The target was a BrxA/BrxB family bacilliredoxin from a Planctomycetota bacterium. The site on it combined a largely hydrophobic helical face with neighbouring helices, glycine-containing loops and the edge of a strand.

Target sequence: MPYPEEMVAPMRAELTDNGVEELRTAEAVKEFLERNKDKSAMIVLNSVCGCAAGAARPGILLSLGGDTKPDAVGTVFAGNDVDAVNYVRSLVPQAPPSSPSVYMFKKGEPAAYVPRHVFEGGHPEAVAEHLRGAYAKLS

The starting binder, a nanobody: QVQLVESGGGLVQPGGRLRLSCAASGFTSSIIAMQWYRQSPGTERELVAAILMKGPTTDYGDSVKGRFTISRDNAKTTVYLEMNSLKPEDTATYYCSAVDTRGNYWGRGTQVTVSS

Folding the sequences together gives this model.
Amino acid sequence: MPYPEEMVAPMRAELTDNGVEELRTAEAVKEFLERNKDKSAMIVLNSVCGCAAGAARPGILLSLGGDTKPDAVGTVFAGNDVDAVNYVRSLVPQAPPSSPSVYMFKKGEPAAYVPRHVFEGGHPEAVAEHLRGAYAKLS
Amino acid sequence: QVQLVESGGGLVQPGGRLRLSCAASGFTSSIIAMQWYRQSPGTERELVAAILMKGPTTDYGDSVKGRFTISRDNAKTTVYLEMNSLKPEDTATYYCSAVDTRGNYWGRGTQVTVSS
């Protein structure tokens, strides 16, 4: 059963109010990646868990402040956007599933995967440093 | 017309203190984060401090942790950098930057010189 939308709405908004594109369906993910196939893109697997609240969401937002970042950022929500999440995971079958997590694409091809354990160590500034290191590989 | 205007730079002796301000104007969408960067001649620009405009999240460069504090006044759309225990290696041009949903923006910079 998905979480009640009123429960997750503020967690979605933390990213979407800051310009991250919400991708609720597999079709939305496909369209997002196609639209950005000549660029870099990042898809955030958002989550209800405490490490998403304490580290992943604020760390992702901090990471966008640097000189190098993905050209496009989208998000899917683990537990609620089931088909969208399954589609994103299917693009990198060698990556063990986890949430929160981040998938990065360069010119339409998978380029990096950031698993849950990076976010479990729990400081937004450490998350941002890790992500900015990965962003440098997208250019 | 997005503008970031830095102020508060100057000449100060080692061990001294300064307070930088950066006033943001002309943004039509919410600012996500504001940052201070610095650059000395012959070096790459480096992060000094960052703050999210919502919530308590801040970040600092390793060389300034414990000495510098970033803060904000959202009513004035302004961020501050309190610089204490200044060292000659803190000498640089300090740049304010901001990010919103449209992109990244940079101020013109303010010079900080720490010298006897």

Residues are numbered sequentially along each chain, without an antibody numbering scheme. Every structure and binding effect described here was computed, and none is an experimental finding.

At the start, the binder's CDR1 and CDR2 lay against the helix running from target Pro58 to Gly65, and also reached target Asn18, Pro124, Glu125 and Arg132. CDR3 met the end of that helix and the loops at target Gly19 and Gly66. Each round mutated the working design, meaning the best one so far.

The Lys54→Arg variant was set against the working design, and its predicted binding was inferior. Binder Lys54, in CDR2, had no steady contact with the target, and the arginine variant could not be placed reliably. The charge was unchanged, and the contacts did not explain the loss.

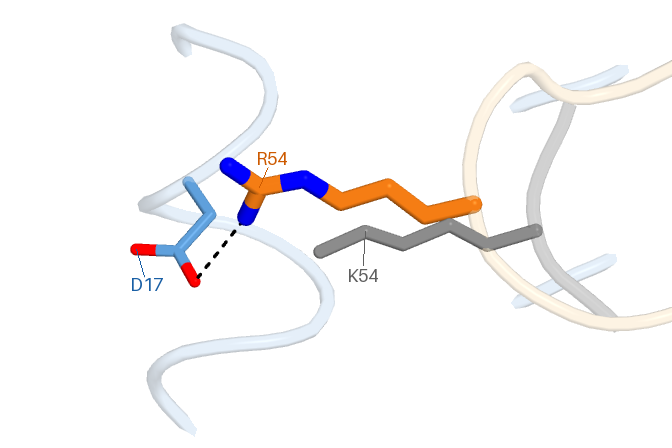
Lys54→Arg near target Asp17, with the old side chain in gray, the new one in orange and target residues in blue. The close-ups each come from a single predicted structure, whose polar contacts are dashed; the text counts only contacts that most of the models share.

For predicted binding, Ile32→Arg was harmful. In CDR1, isoleucine had rested against target Asn18 and Leu61, whereas arginine left the binding position uncertain. A long, charged side chain probably made a poor substitute for a compact hydrophobic one beside a leucine.

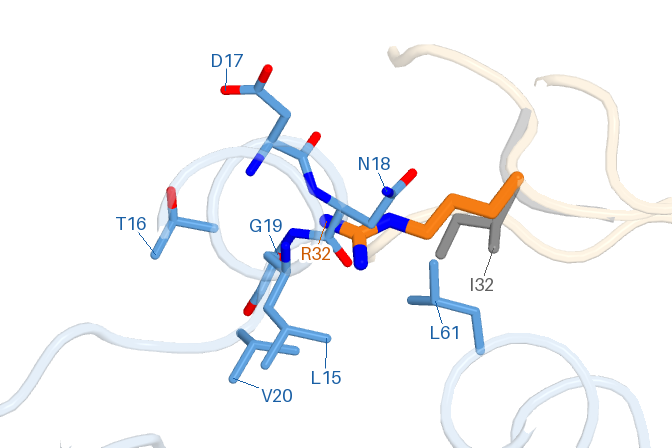
Ile32→Arg laid onto the earlier design's pose, with target Leu15 through Val20 and Leu61.

When it came to Val99→Ile, modelled binding got worse. This CDR3 valine had touched target Leu64 and Gly65, and the isoleucine variant found no dependable fit. Glycine lets a partner come very close to the backbone, so there may have been no room for another carbon.

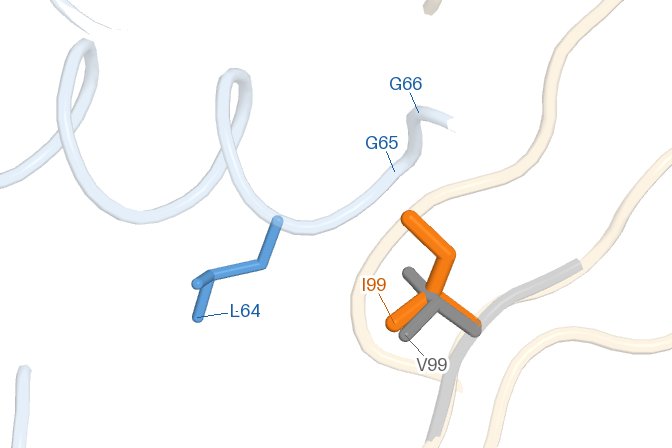
Val99→Ile laid onto the earlier design's pose, with target Leu64, Gly65 and Gly66.

Adding Ile32→Trp to the binder was expected to make binding weaker. Isoleucine's contacts with target Asn18 and Leu61 gave way to an unresolved interface. Tryptophan is also hydrophobic, so its broad, rigid ring suggested a problem of size or shape.

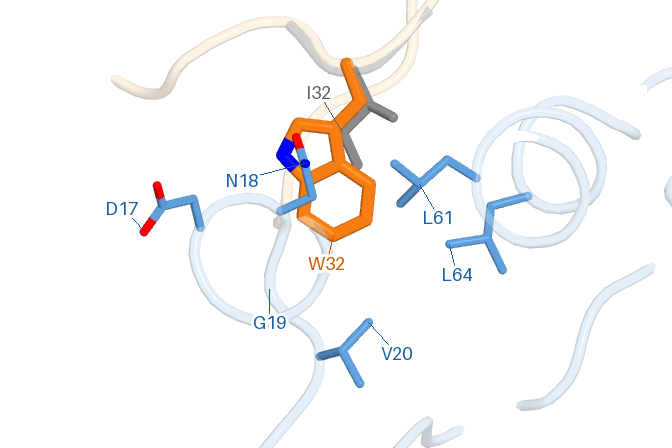
Ile32→Trp laid onto the earlier design's pose, with target Asp17 through Val20, Leu61 and Leu64.

Next Ile32→Gln was examined, and it diminished predicted binding. Glutamine could in principle hydrogen-bond with target Asn18, but no trustworthy complex emerged. Taken with arginine and tryptophan, this implied that the spot beside target Leu61 preferred a side chain that was both compact and nonpolar.

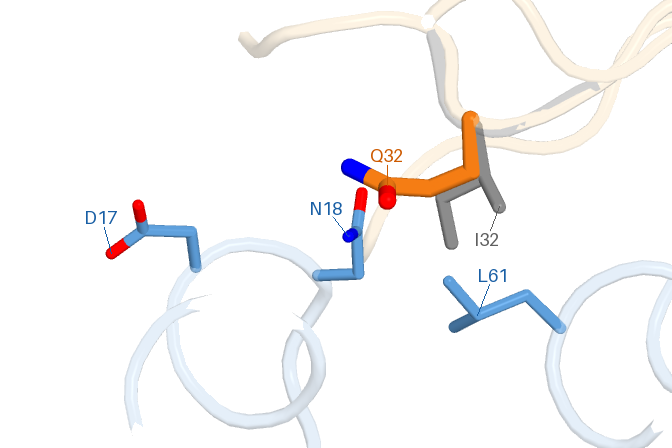
Ile32→Gln laid onto the earlier design's pose, with target Asp17, Asn18 and Leu61.

Against the target, Asn104→Arg made for a worse binder in the prediction. This CDR3 asparagine had hydrogen-bonded to the backbone of target Gly65 and Gly66, and with arginine the placement became doubtful. Arginine can donate hydrogen bonds too, but its length probably carried the donors past backbone that a short amide could meet.

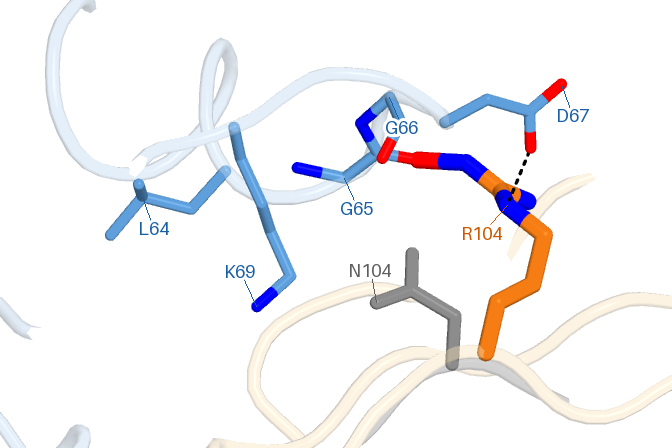
Asn104→Arg with target Leu64 through Asp67 and Lys69.

Compared with the working design, Leu52→Phe gave inferior computed binding. The CDR2 leucine had nestled among target Pro58, Leu61 and Leu62, while the phenylalanine variant had no well-defined position. A flat ring likely fitted this uneven helical surface less well than a branched chain.

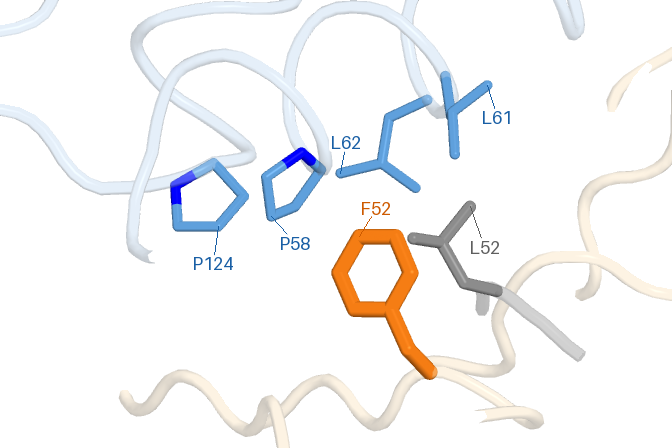
Leu52→Phe with target Pro58, Leu61, Leu62 and Pro124.

Asp59→Arg was detrimental to predicted binding. In CDR2, aspartate had lain against target Glu125 and formed a salt bridge with target Arg132. The variant could not be positioned with confidence. Although arginine might have paired with the glutamate, its bulk or repulsion from Arg132 may have mattered more.

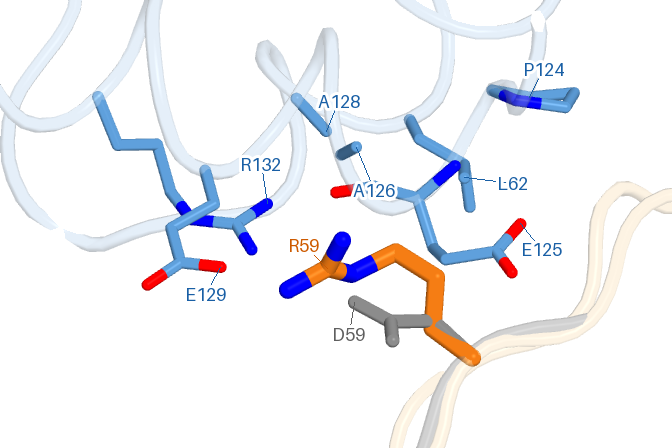
Asp59→Arg laid onto the earlier design's pose, with target residues including Leu62, Glu125, Glu129 and Arg132.

With Gln35→Leu, modelled binding got worse. Glutamine, at the end of CDR1, had sat against target Gly65, and leucine yielded no reliable complex. Exposed backbone offers polar groups, which an amide may have suited better than a branched hydrocarbon. After this round the starting sequence was still the working design.

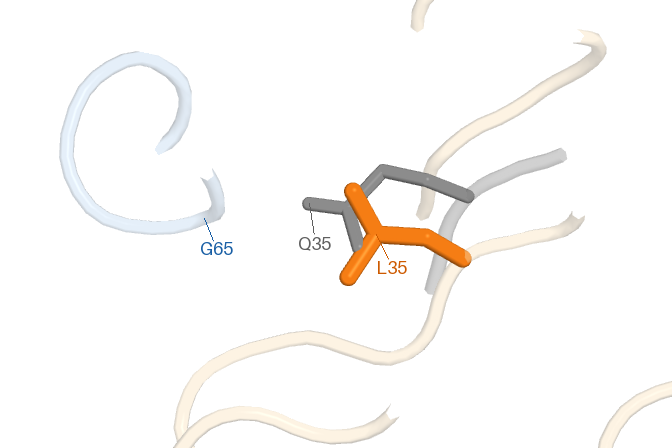
Gln35→Leu with target Gly65.

Introducing Val99→Ala was expected to make binding much tighter. Alanine gave up valine's contact with target Leu64 but kept the one with Gly65, and neighbouring binder Asp100 gained a backbone hydrogen bond to target Lys69. Since the larger isoleucine had fared worse, a plausible reading was that less bulk let CDR3 settle closer. The mutation was carried forward.

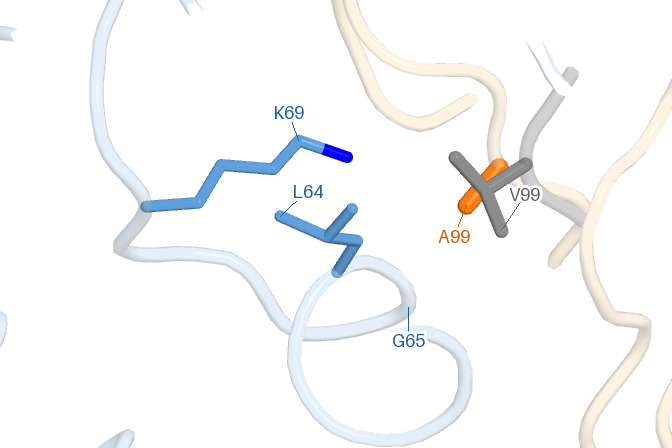
Val99→Ala with target Leu64, Gly65 and Lys69.

Ala50→Thr was then examined, and it greatly diminished predicted binding. The CDR2 alanine had only grazed target Leu62, yet threonine left the whole arrangement uncertain. A residue with little contact can still have little space, and a branched, polar side chain may have crowded this one. Alanine stayed.

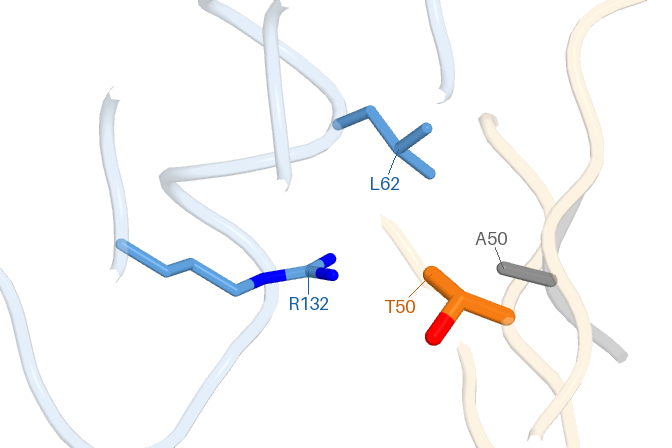
Ala50→Thr with target Leu62 and Arg132.

Thr57→Val made for a far worse binder by prediction. In CDR2, threonine had touched target Pro58, Leu62 and Pro124, but the valine variant had no credible placement. Valine is similar in shape and would seem to suit such nonpolar neighbours, so the contacts left this unexplained. The lost hydroxyl perhaps supported the binder's own loop.

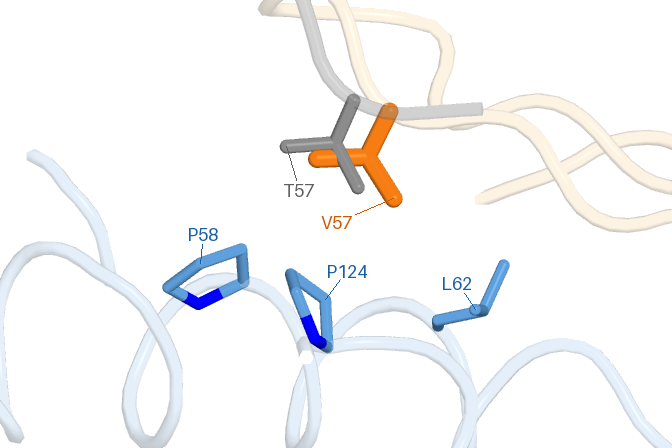
Thr57→Val with target Pro58, Leu62 and Pro124.

The Asp100→Thr variant was set against the working design, and its predicted binding was superior. Both residues at this CDR3 position made the same backbone hydrogen bond to target Lys69, so no new contact accounted for the gain. Removing a charge or altering the loop's preferred shape may have helped. Thr100 joined Ala99 in the working design.

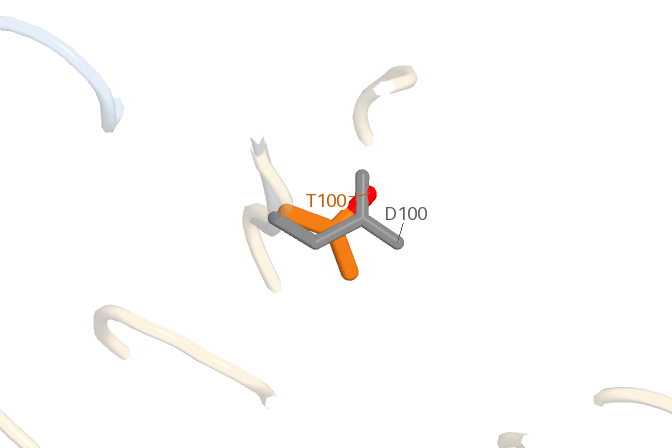
Asp100→Thr, with no target residue close enough to be drawn.

For computed binding, Gly103→Arg was beneficial. Glycine and arginine alike only brushed target Lys69 from CDR3. Elsewhere, a salt bridge that had by then appeared between binder Lys54 and target Asp17 was lost. The contacts thus did not explain the improvement, though replacing a flexible glycine might have steadied the loop. Arg103 was kept.

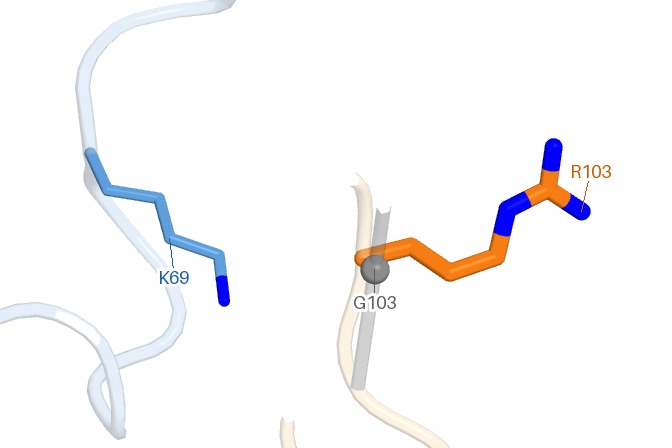
Gly103→Arg with target Lys69.

When it came to Thr101→Ile, modelled binding got better. In the working design this CDR3 threonine had lain against target Gly19 and Val20. Isoleucine retained those contacts and reached Val73 on the target's strand, probably because a longer, nonpolar side chain suited the valines. Binder Lys54 regained its salt bridge with target Asp17, while binder Ser30 lost contact with target Asn18. Ile101 was carried forward.

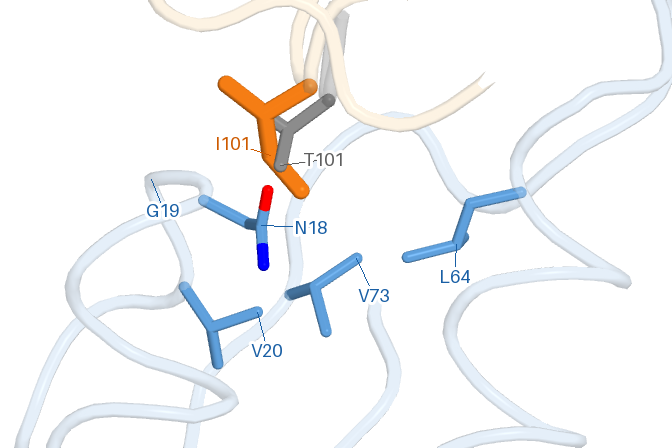
Thr101→Ile with target Asn18, Gly19, Val20, Leu64 and Val73.

Adding Asp59→Asn to the binder was expected to leave binding about the same. Aspartate by now touched target Leu62 and Glu125, without its earlier salt bridge, and asparagine did likewise. Binder Trp106, in the framework, lost a hydrogen bond to target Asp67. Alongside the arginine result, this suggested that a short, polar side chain sufficed here without a negative charge. Asp59 was retained.

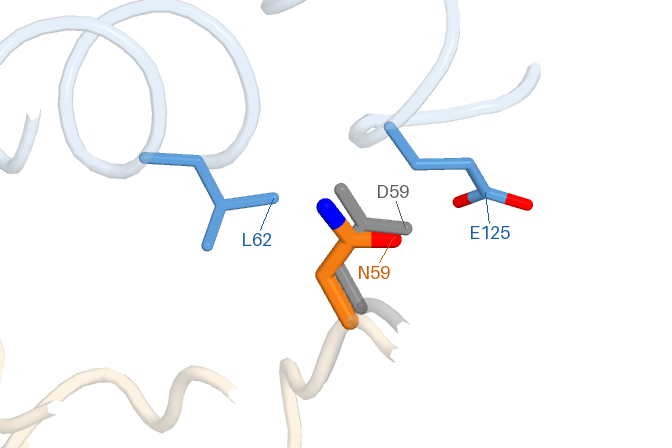
Asp59→Asn with target Leu62 and Glu125.

The best design overall carried Val99→Ala/Asp100→Thr/Thr101→Ile/Gly103→Arg, all in CDR3. Its predicted binding was far better than that of the start, and its interface was modelled with confidence.

Final sequence: QVQLVESGGGLVQPGGRLRLSCAASGFTSSIIAMQWYRQSPGTERELVAAILMKGPTTDYGDSVKGRFTISRDNAKTTVYLEMNSLKPEDTATYYCSAATIRRNYWGRGTQVTVSS

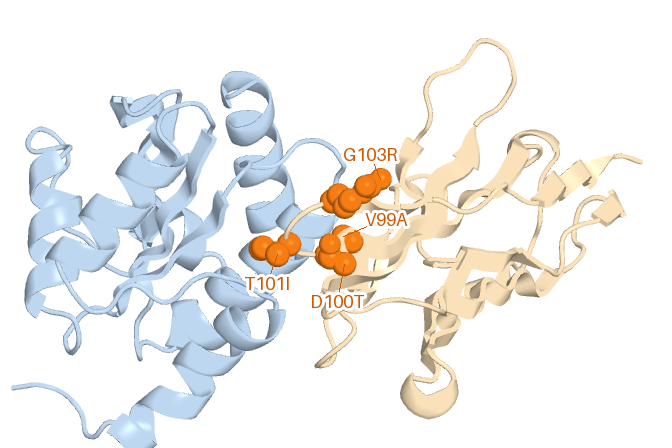
The whole final complex, with the target in pale blue, the binder in pale orange and side chains that differ from the start as orange spheres.

For this target, the predictions favored covering the helical face at Pro58, Leu61, Leu62 and Leu64 with medium-sized aliphatic side chains, supplied by binder Ile32 and Leu52. Binder Thr57 was preferred to valine beside the target's prolines, and a short, polar residue served at binder position 59. Small size was favored at binder Ala99, opposite target Gly65, and at Ala50, while binder Ile101 provided hydrophobic reach to target Val20 and Val73.

Around that core, the predictions favored polar partners for the target's exposed backbone and loops. In the final model, binder Gln35 hydrogen-bonded to the backbone of target Gly65, and binder Asn104 to that of Gly65 and Gly66 as well as to Asp67 and Lys69. Binder Trp106 also engaged target Asp67, and binder Ser30 and Lys54 met target Asp17. Threonine at binder position 100 and arginine at 103 were favored for less clear reasons.

The predictions argued against aromatic rings at binder positions 32 and 52, polar residues at 32, extra bulk at 50 and 99, nonpolar replacements at 35 and 57, and arginine at 54, 59 and 104.